The target was the inner spore coat protein from Bacillales.

Target sequence: MNYFQRNPAYYHTPYGTYNYWQYPNDQYPNRQNNVDVTIFSESLGAYRQLLKDASNVLNHLADSKTFAAQVMGAAQVSNQKEVDHLIKSLGVKSDFEVSYNPDGIHLKFWAHVKGSECCKLDMAIRWR

Starting minibinder sequence: MSEGEKRMLVERLMREFEKIPEDDDKAYDRAHKRHDRSVGEYGGTKKEAWDLYVIARDRVRARRAQ

All structures and effects on binding described here were computed by a prediction model, so they are presumably reasonable guesses rather than measurements.

The first candidate carried the replacement Y53L in helix 3 of the binder, where the tyrosine lay against the target's loop residues P102 and D103. Our model suggested that Y53L greatly hindered recognition of the target, and the starting design remained the reference, the best design so far on which each candidate was built. The variant could not be placed on the target with confidence. Leucine may have been a poor substitute for a flat ring with a polar tip.

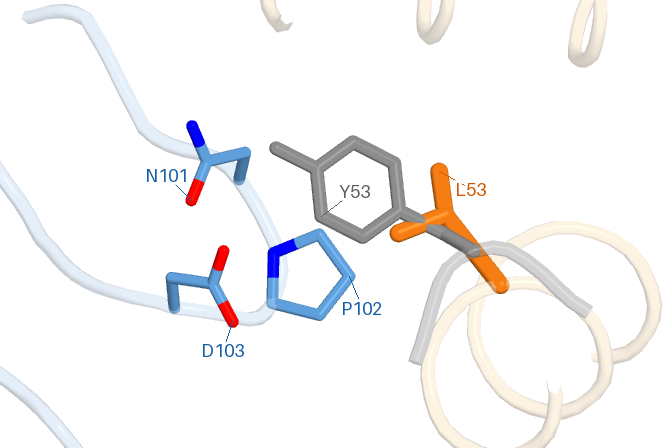
Y53L near target residues N101, P102 and D103, with the old side chain gray, the new one orange and the target's residues blue. Throughout, dashed lines are the polar contacts of just the one model drawn; the text follows the consensus of the predictions, so the two can differ.

Y53W put a larger ring in place of the same tyrosine, beside the target's P102 and D103. Predicted binding was down against the reference, and the replacement was dropped. W53 still touched P102 and formed a hydrogen bond to D103, but no longer packed against that aspartate. Tyrosine's shape probably matched this loop more closely.

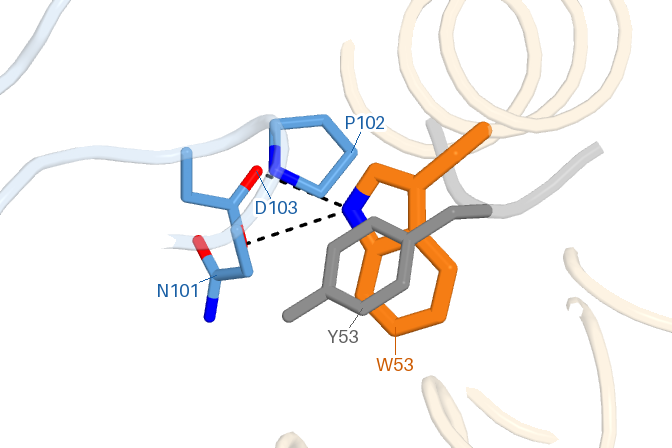
Y53W beside target residues N101, P102 and D103.

The next candidate combined K46F and K47R in helix 3. K46 had rested on the target's V77 and S78, where a helix gives way to a loop, while K47 had no steady partner. The variant's modelled grip on the target tightened, and it became the reference, carrying both replacements forward. F46 kept the contacts with V77 and S78, and R47 reached the target's Q76. A phenyl ring plausibly suited the nonpolar valine, and arginine offered glutamine a broad, flat end to lie against, but neither replacement could be credited alone.

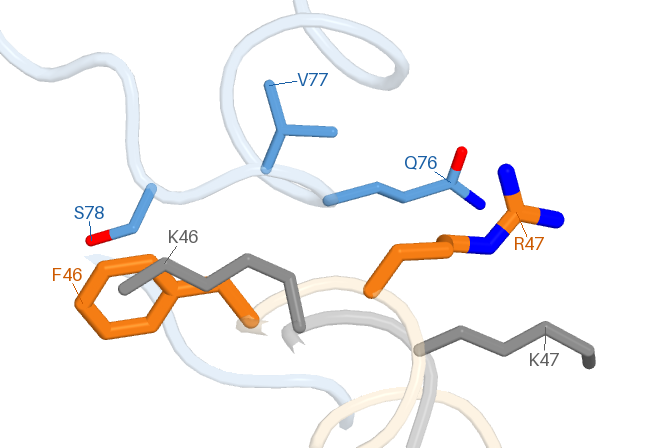
K46F and K47R with target residues Q76, V77 and S78.

H35F changed a helix 2 histidine that made no lasting contact with the target. When introduced into this binder, it improved predicted binding and was kept in the new reference. F35 had no steady target contact either, although the binder's F46 now also touched the target's Q76. The benefit may have been indirect, perhaps through better packing between the binder's own helices.

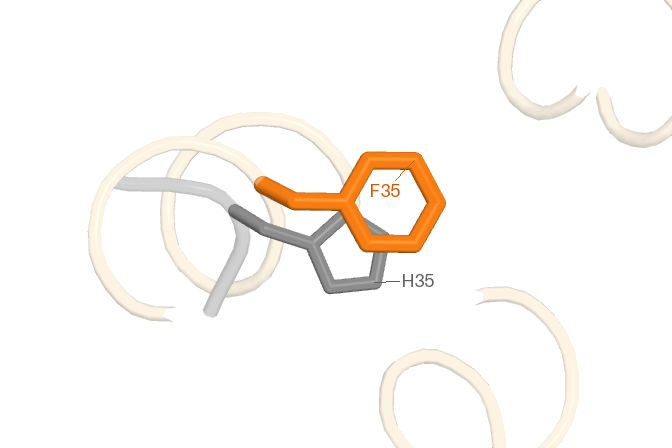
H35F on the binder, with no target residue close enough to be drawn.

F46Y and D58F were then made together in helix 3. F46 had covered the target's Q76, V77 and S78, and D58 had formed a salt bridge with the target's R128. The model suggested that the pair severely hindered recognition, so neither was kept. No reliable binding arrangement emerged from which to read new contacts. Exchanging a charge partner of R128 for a bulky ring was a plausible cause, though this candidate could not separate the two replacements.

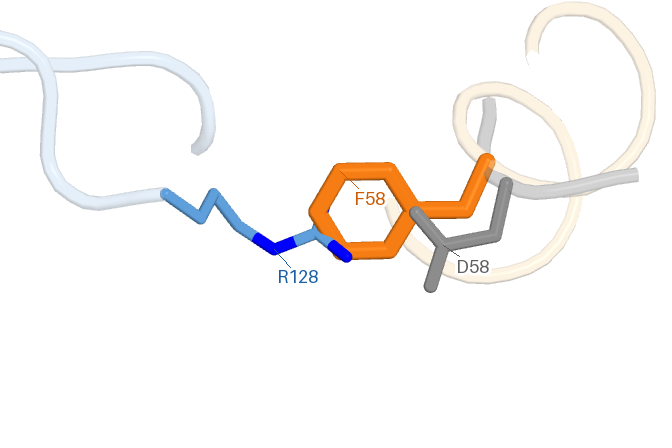
D58F near target residue R128, with the variant laid onto the earlier design's pose.

D58M changed only the aspartate that paired with the target's R128. With this replacement on the binder, computed binding fell below the reference, and D58 stayed. Methionine lay against R128 but could not form a salt bridge. The binder's F46 also lost the target's Q76, and its R61 was no longer close to the like charge of R128. Nonpolar contact apparently did not make up for the missing charge pair.

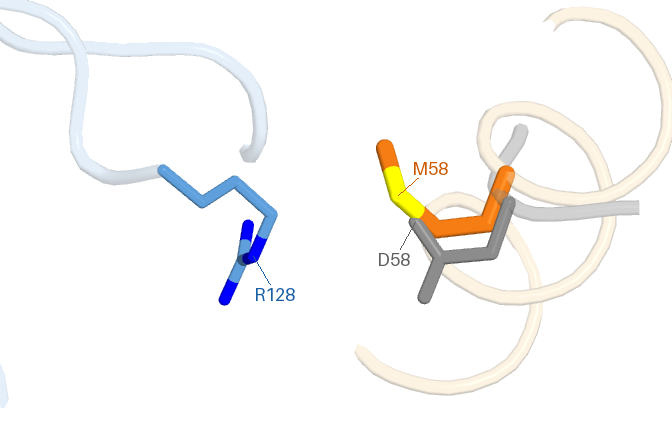
D58M beside target residue R128.

F46W enlarged the binder's ring that sat on the target's Q76, V77 and S78. The predicted grip loosened sharply, and the candidate was set aside. W46 touched only V77 and S78, while the binder's R47 and Y53 lost their packing on the target's Q76 and D103, respectively. Elsewhere, binder D25 met target H106, binder D29 hydrogen-bonded to target S99, and binder K26 came near the like charge of target K108. The larger ring seemed to unsettle the interface well beyond its own site.

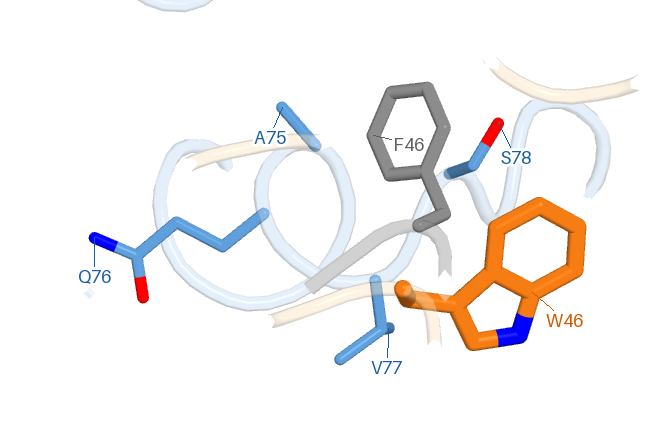
F46W with target residues A75, Q76, V77 and S78.

R47T put a short, branched side chain in place of the helix 3 arginine that leaned on the target's Q76. In this binder, it was predicted to impair binding greatly and was not kept. T47 hardly reached Q76, the binder's F46 lost that residue too, and its Y53 lost both packing and a hydrogen bond with the target's D103. New contacts from binder D29, H32 and Y53 to target S99, Y100 and N101, respectively, did not compensate. Arginine's reach probably helped to seat helix 3.

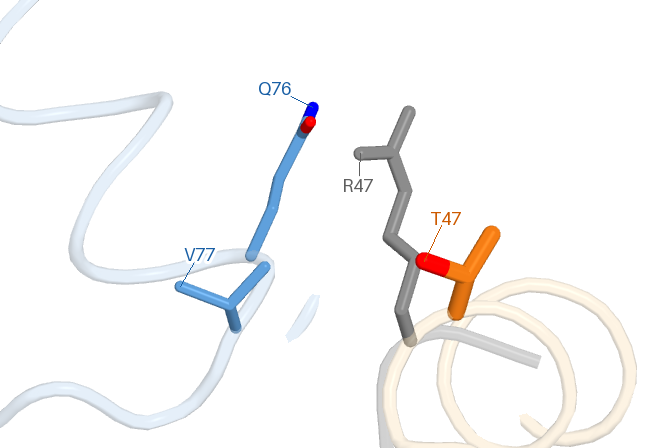
R47T near target residues Q76 and V77.

R47P replaced the same arginine, the partner of the target's Q76, with proline. Our model suggested that it strongly hindered recognition, so R47 remained. The prediction gave no dependable placement for this variant. Proline lacks the backbone hydrogen that a helix normally uses for bonding, so it may have distorted helix 3 as well as removing the arginine's contact.

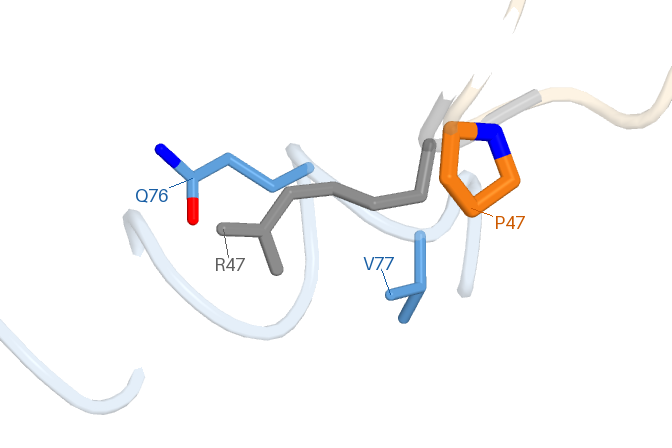
R47P near target residues Q76 and V77.

Another candidate paired G4S, at a helix 1 position with no steady target contact, with F46Y, at the ring lying on the target's Q76, V77 and S78. Predicted binding was about level with the reference, which stayed in place. S4 gained no lasting contact, and Y46 kept all three partners. The added hydroxyl thus appeared tolerable, which pointed to D58F as the likelier source of trouble in the earlier pairing with F46Y.

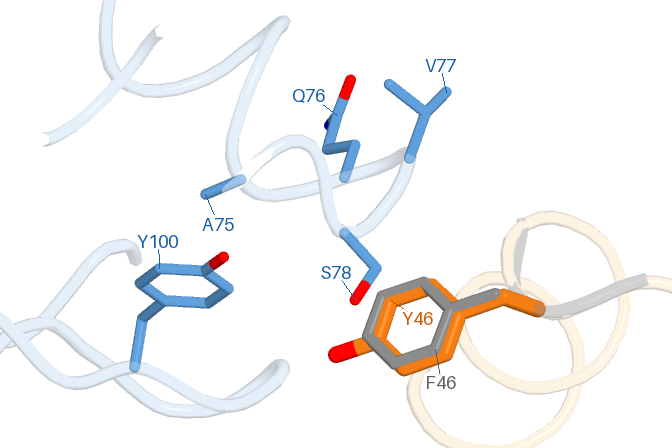
F46Y with target residues A75, Q76, V77, S78 and Y100.

F46P and Y53N replaced two rings of helix 3, the first resting on the target's Q76, V77 and S78, the second on its P102 and D103. The variant's computed grip loosened, and both rings were retained. P46 touched V77 and S78, N53 touched only P102, and the binder's H32 gained packing and a hydrogen bond with D103. That substitute contact may have helped make the loss smaller than with Y53L, although the two candidates were built on different references.

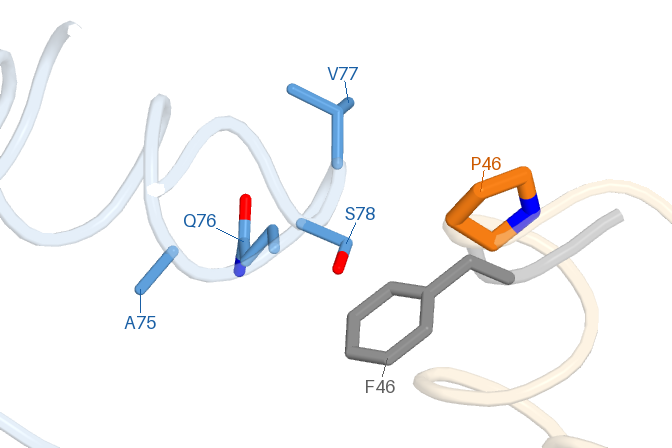
F46P with target residues A75, Q76, V77 and S78.

H32Y changed the helix 2 histidine that lay against the target's N101 and P102. When introduced into this binder, it had essentially no effect on predicted binding and was not adopted. The binder shifted on the target, with Y32 adding the target's Y100 to its partners, and binder D25 and D29 reaching target H106 and S99, respectively. Meanwhile, the binder's F46 and R47 let go of the target's Q76, and its W50 lost N101. The gains and losses seemed to cancel.

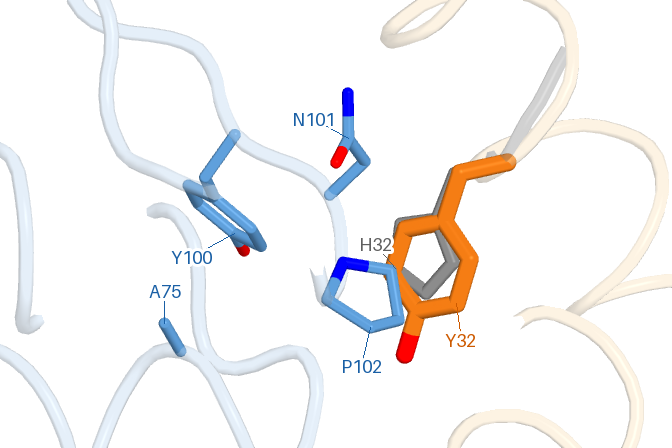
H32Y with target residues A75, Y100, N101 and P102, with the old binder laid onto the new pose.

F46L and R57K came together in helix 3, where F46 had touched the target's Q76, V77 and S78, and R57 had formed a salt bridge with the target's D103. The model suggested that they greatly hindered recognition, and both were discarded. K57 preserved the salt bridge, whereas L46 touched only V77. The shrunken contact at position 46 was the more visible explanation, but a cost from lysine could not be excluded.

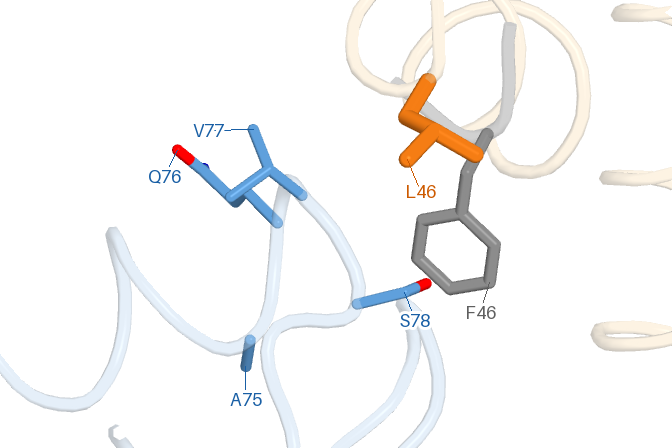
F46L with target residues A75, Q76, V77 and S78.

R47N and R61D replaced two helix 3 arginines, one resting on the target's Q76 and the other close to the positive charges of the target's R126 and R128. Predicted binding was far down against the reference, which kept both arginines. N47 only grazed the target's Q76 and V77, and D61 found no steady partner. Any relief from charge repulsion was probably outweighed by the shortening at position 47, in keeping with R47T, though R61D was not tested alone.

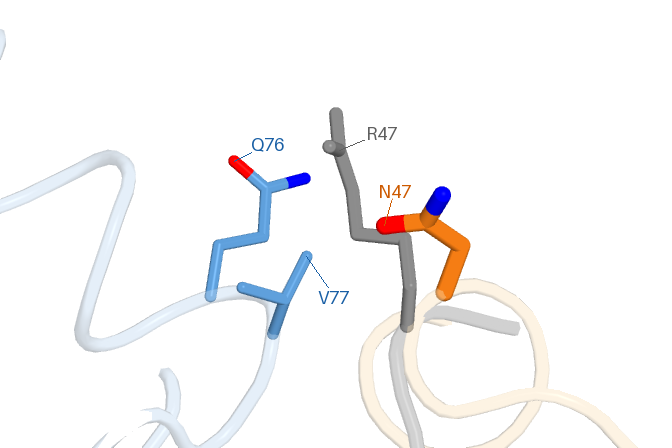
R47N near target residues Q76 and V77.

V54E placed an acidic side chain in helix 3, where valine had packed against the target's R128. The modelled grip became much looser, so valine stayed. E54 touched R128 without forming a salt bridge, and the binder's F46 lost the target's Q76. The glutamate may have paid the cost of being partly shielded from water without gaining a well-aligned charge pair.

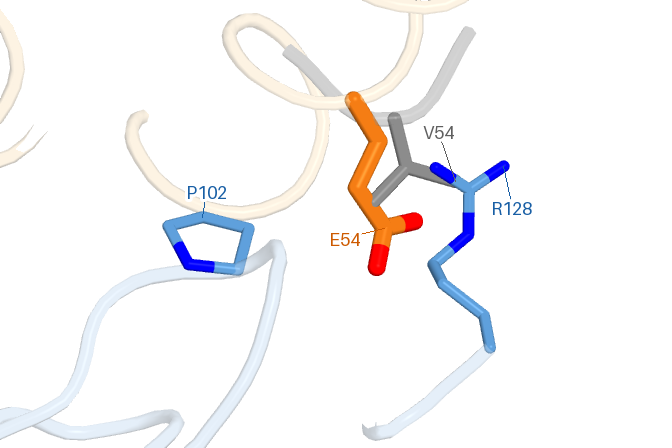
V54E with target residues P102 and R128.

H32W put a double ring in place of the helix 2 histidine that touched the target's N101 and P102. Introduced into this binder, it improved computed binding, and the candidate became the reference. W32 had the same two partners, so the contacts alone did not explain the gain. Its broader face may have covered them more fully, since proline often packs well against aromatic rings.

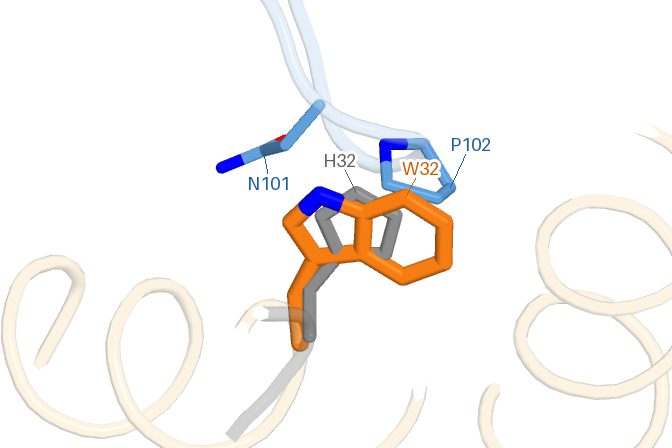
H32W beside target residues N101 and P102.

F46L was then made alone, replacing the binder's ring on the target's Q76, V77 and S78. Our model suggested that it severely hindered recognition, and F46 was retained. L46 reached V77 and S78 but not Q76. The binder's R47 also lost Q76, and its W50 lost the target's W127. Leucine was therefore costly even without R57K, suggesting that this site depended on side-chain shape as well as nonpolar character.

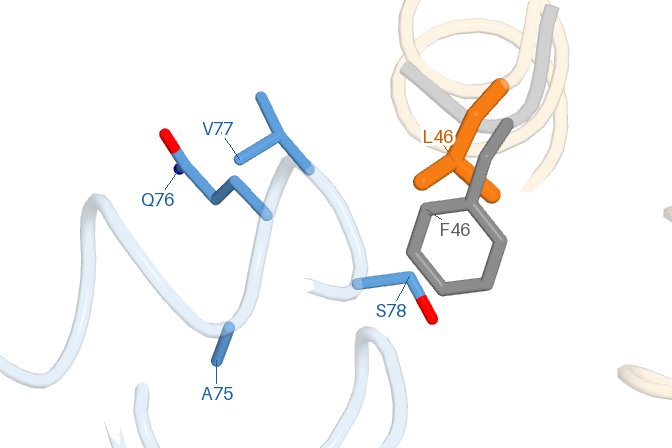
F46L beside target residues A75, Q76, V77 and S78.

R47G and R57E replaced the helix 3 arginines that packed against the target's Q76 and paired with its D103, respectively. With both on the binder, predicted binding was down against the reference, and neither was carried forward. G47 scarcely met Q76. E57 sat near the like charge of D103 but formed a salt bridge with the target's R128, while the binder's D25 formed another with the target's R126. These new pairs may have cushioned the loss of the original contacts.

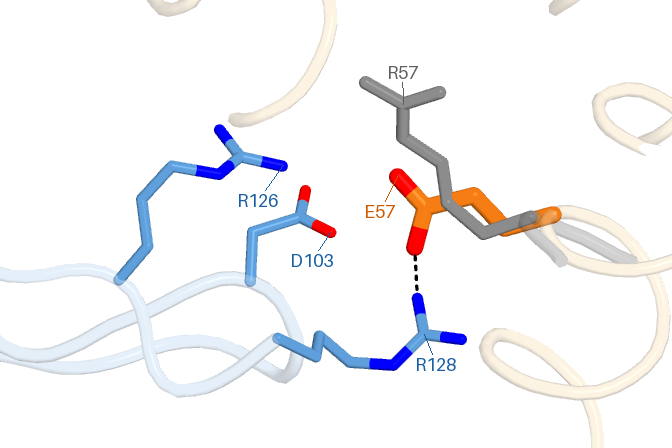
R57E with target residues D103, R126 and R128.

The best design overall carried H32W, H35F, K46F and K47R. It was predicted to bind far better than the starting design, and its interface was modelled with confidence.

Final sequence: MSEGEKRMLVERLMREFEKIPEDDDKAYDRAWKRFDRSVGEYGGTFREAWDLYVIARDRVRARRAQ

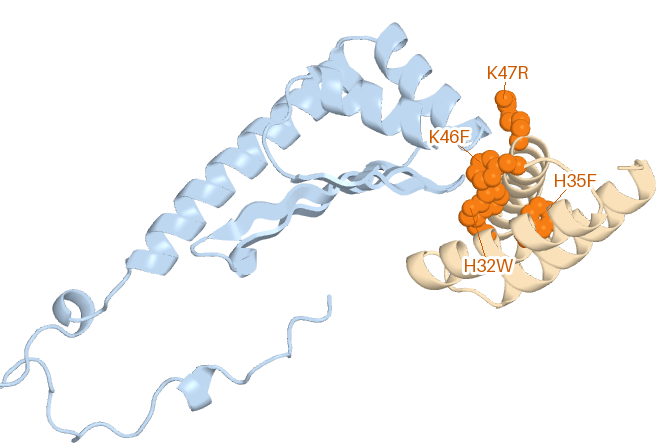
The whole final complex, with the target pale blue, the binder pale orange and the side chains that differ from the start as orange spheres.

For this target, the predictions favored a binder with an aromatic contact surface and charge pairs beside it. At the target's Q76, V77 and S78, they preferred phenylalanine at binder position 46, with tyrosine apparently tolerated, and a long arginine at 47. Along the target's N101 to D103, they preferred tryptophan at binder position 32 and tyrosine at 53. The binder's W50 spanned both patches, touching the target's A75, Q76, Y100, N101, P102 and W127, and its D29 hydrogen-bonded to N101, though neither position was varied. The favored design also kept binder R57 paired with target D103, and the binder's acidic D58 and small, nonpolar V54 against target R128. Phenylalanine at binder position 35 helped without a steady contact of its own.

The predictions argued against leucine or tryptophan at 46 and 53, short side chains or proline at 47, glutamate at 54, and nonpolar replacements at 58. Reversing the charge at 57 or 61 appeared only in poorer double replacements, so its separate effect remained uncertain. Candidates that gained contacts around the target's S99 or H106 while giving up those at Q76 never improved predicted binding.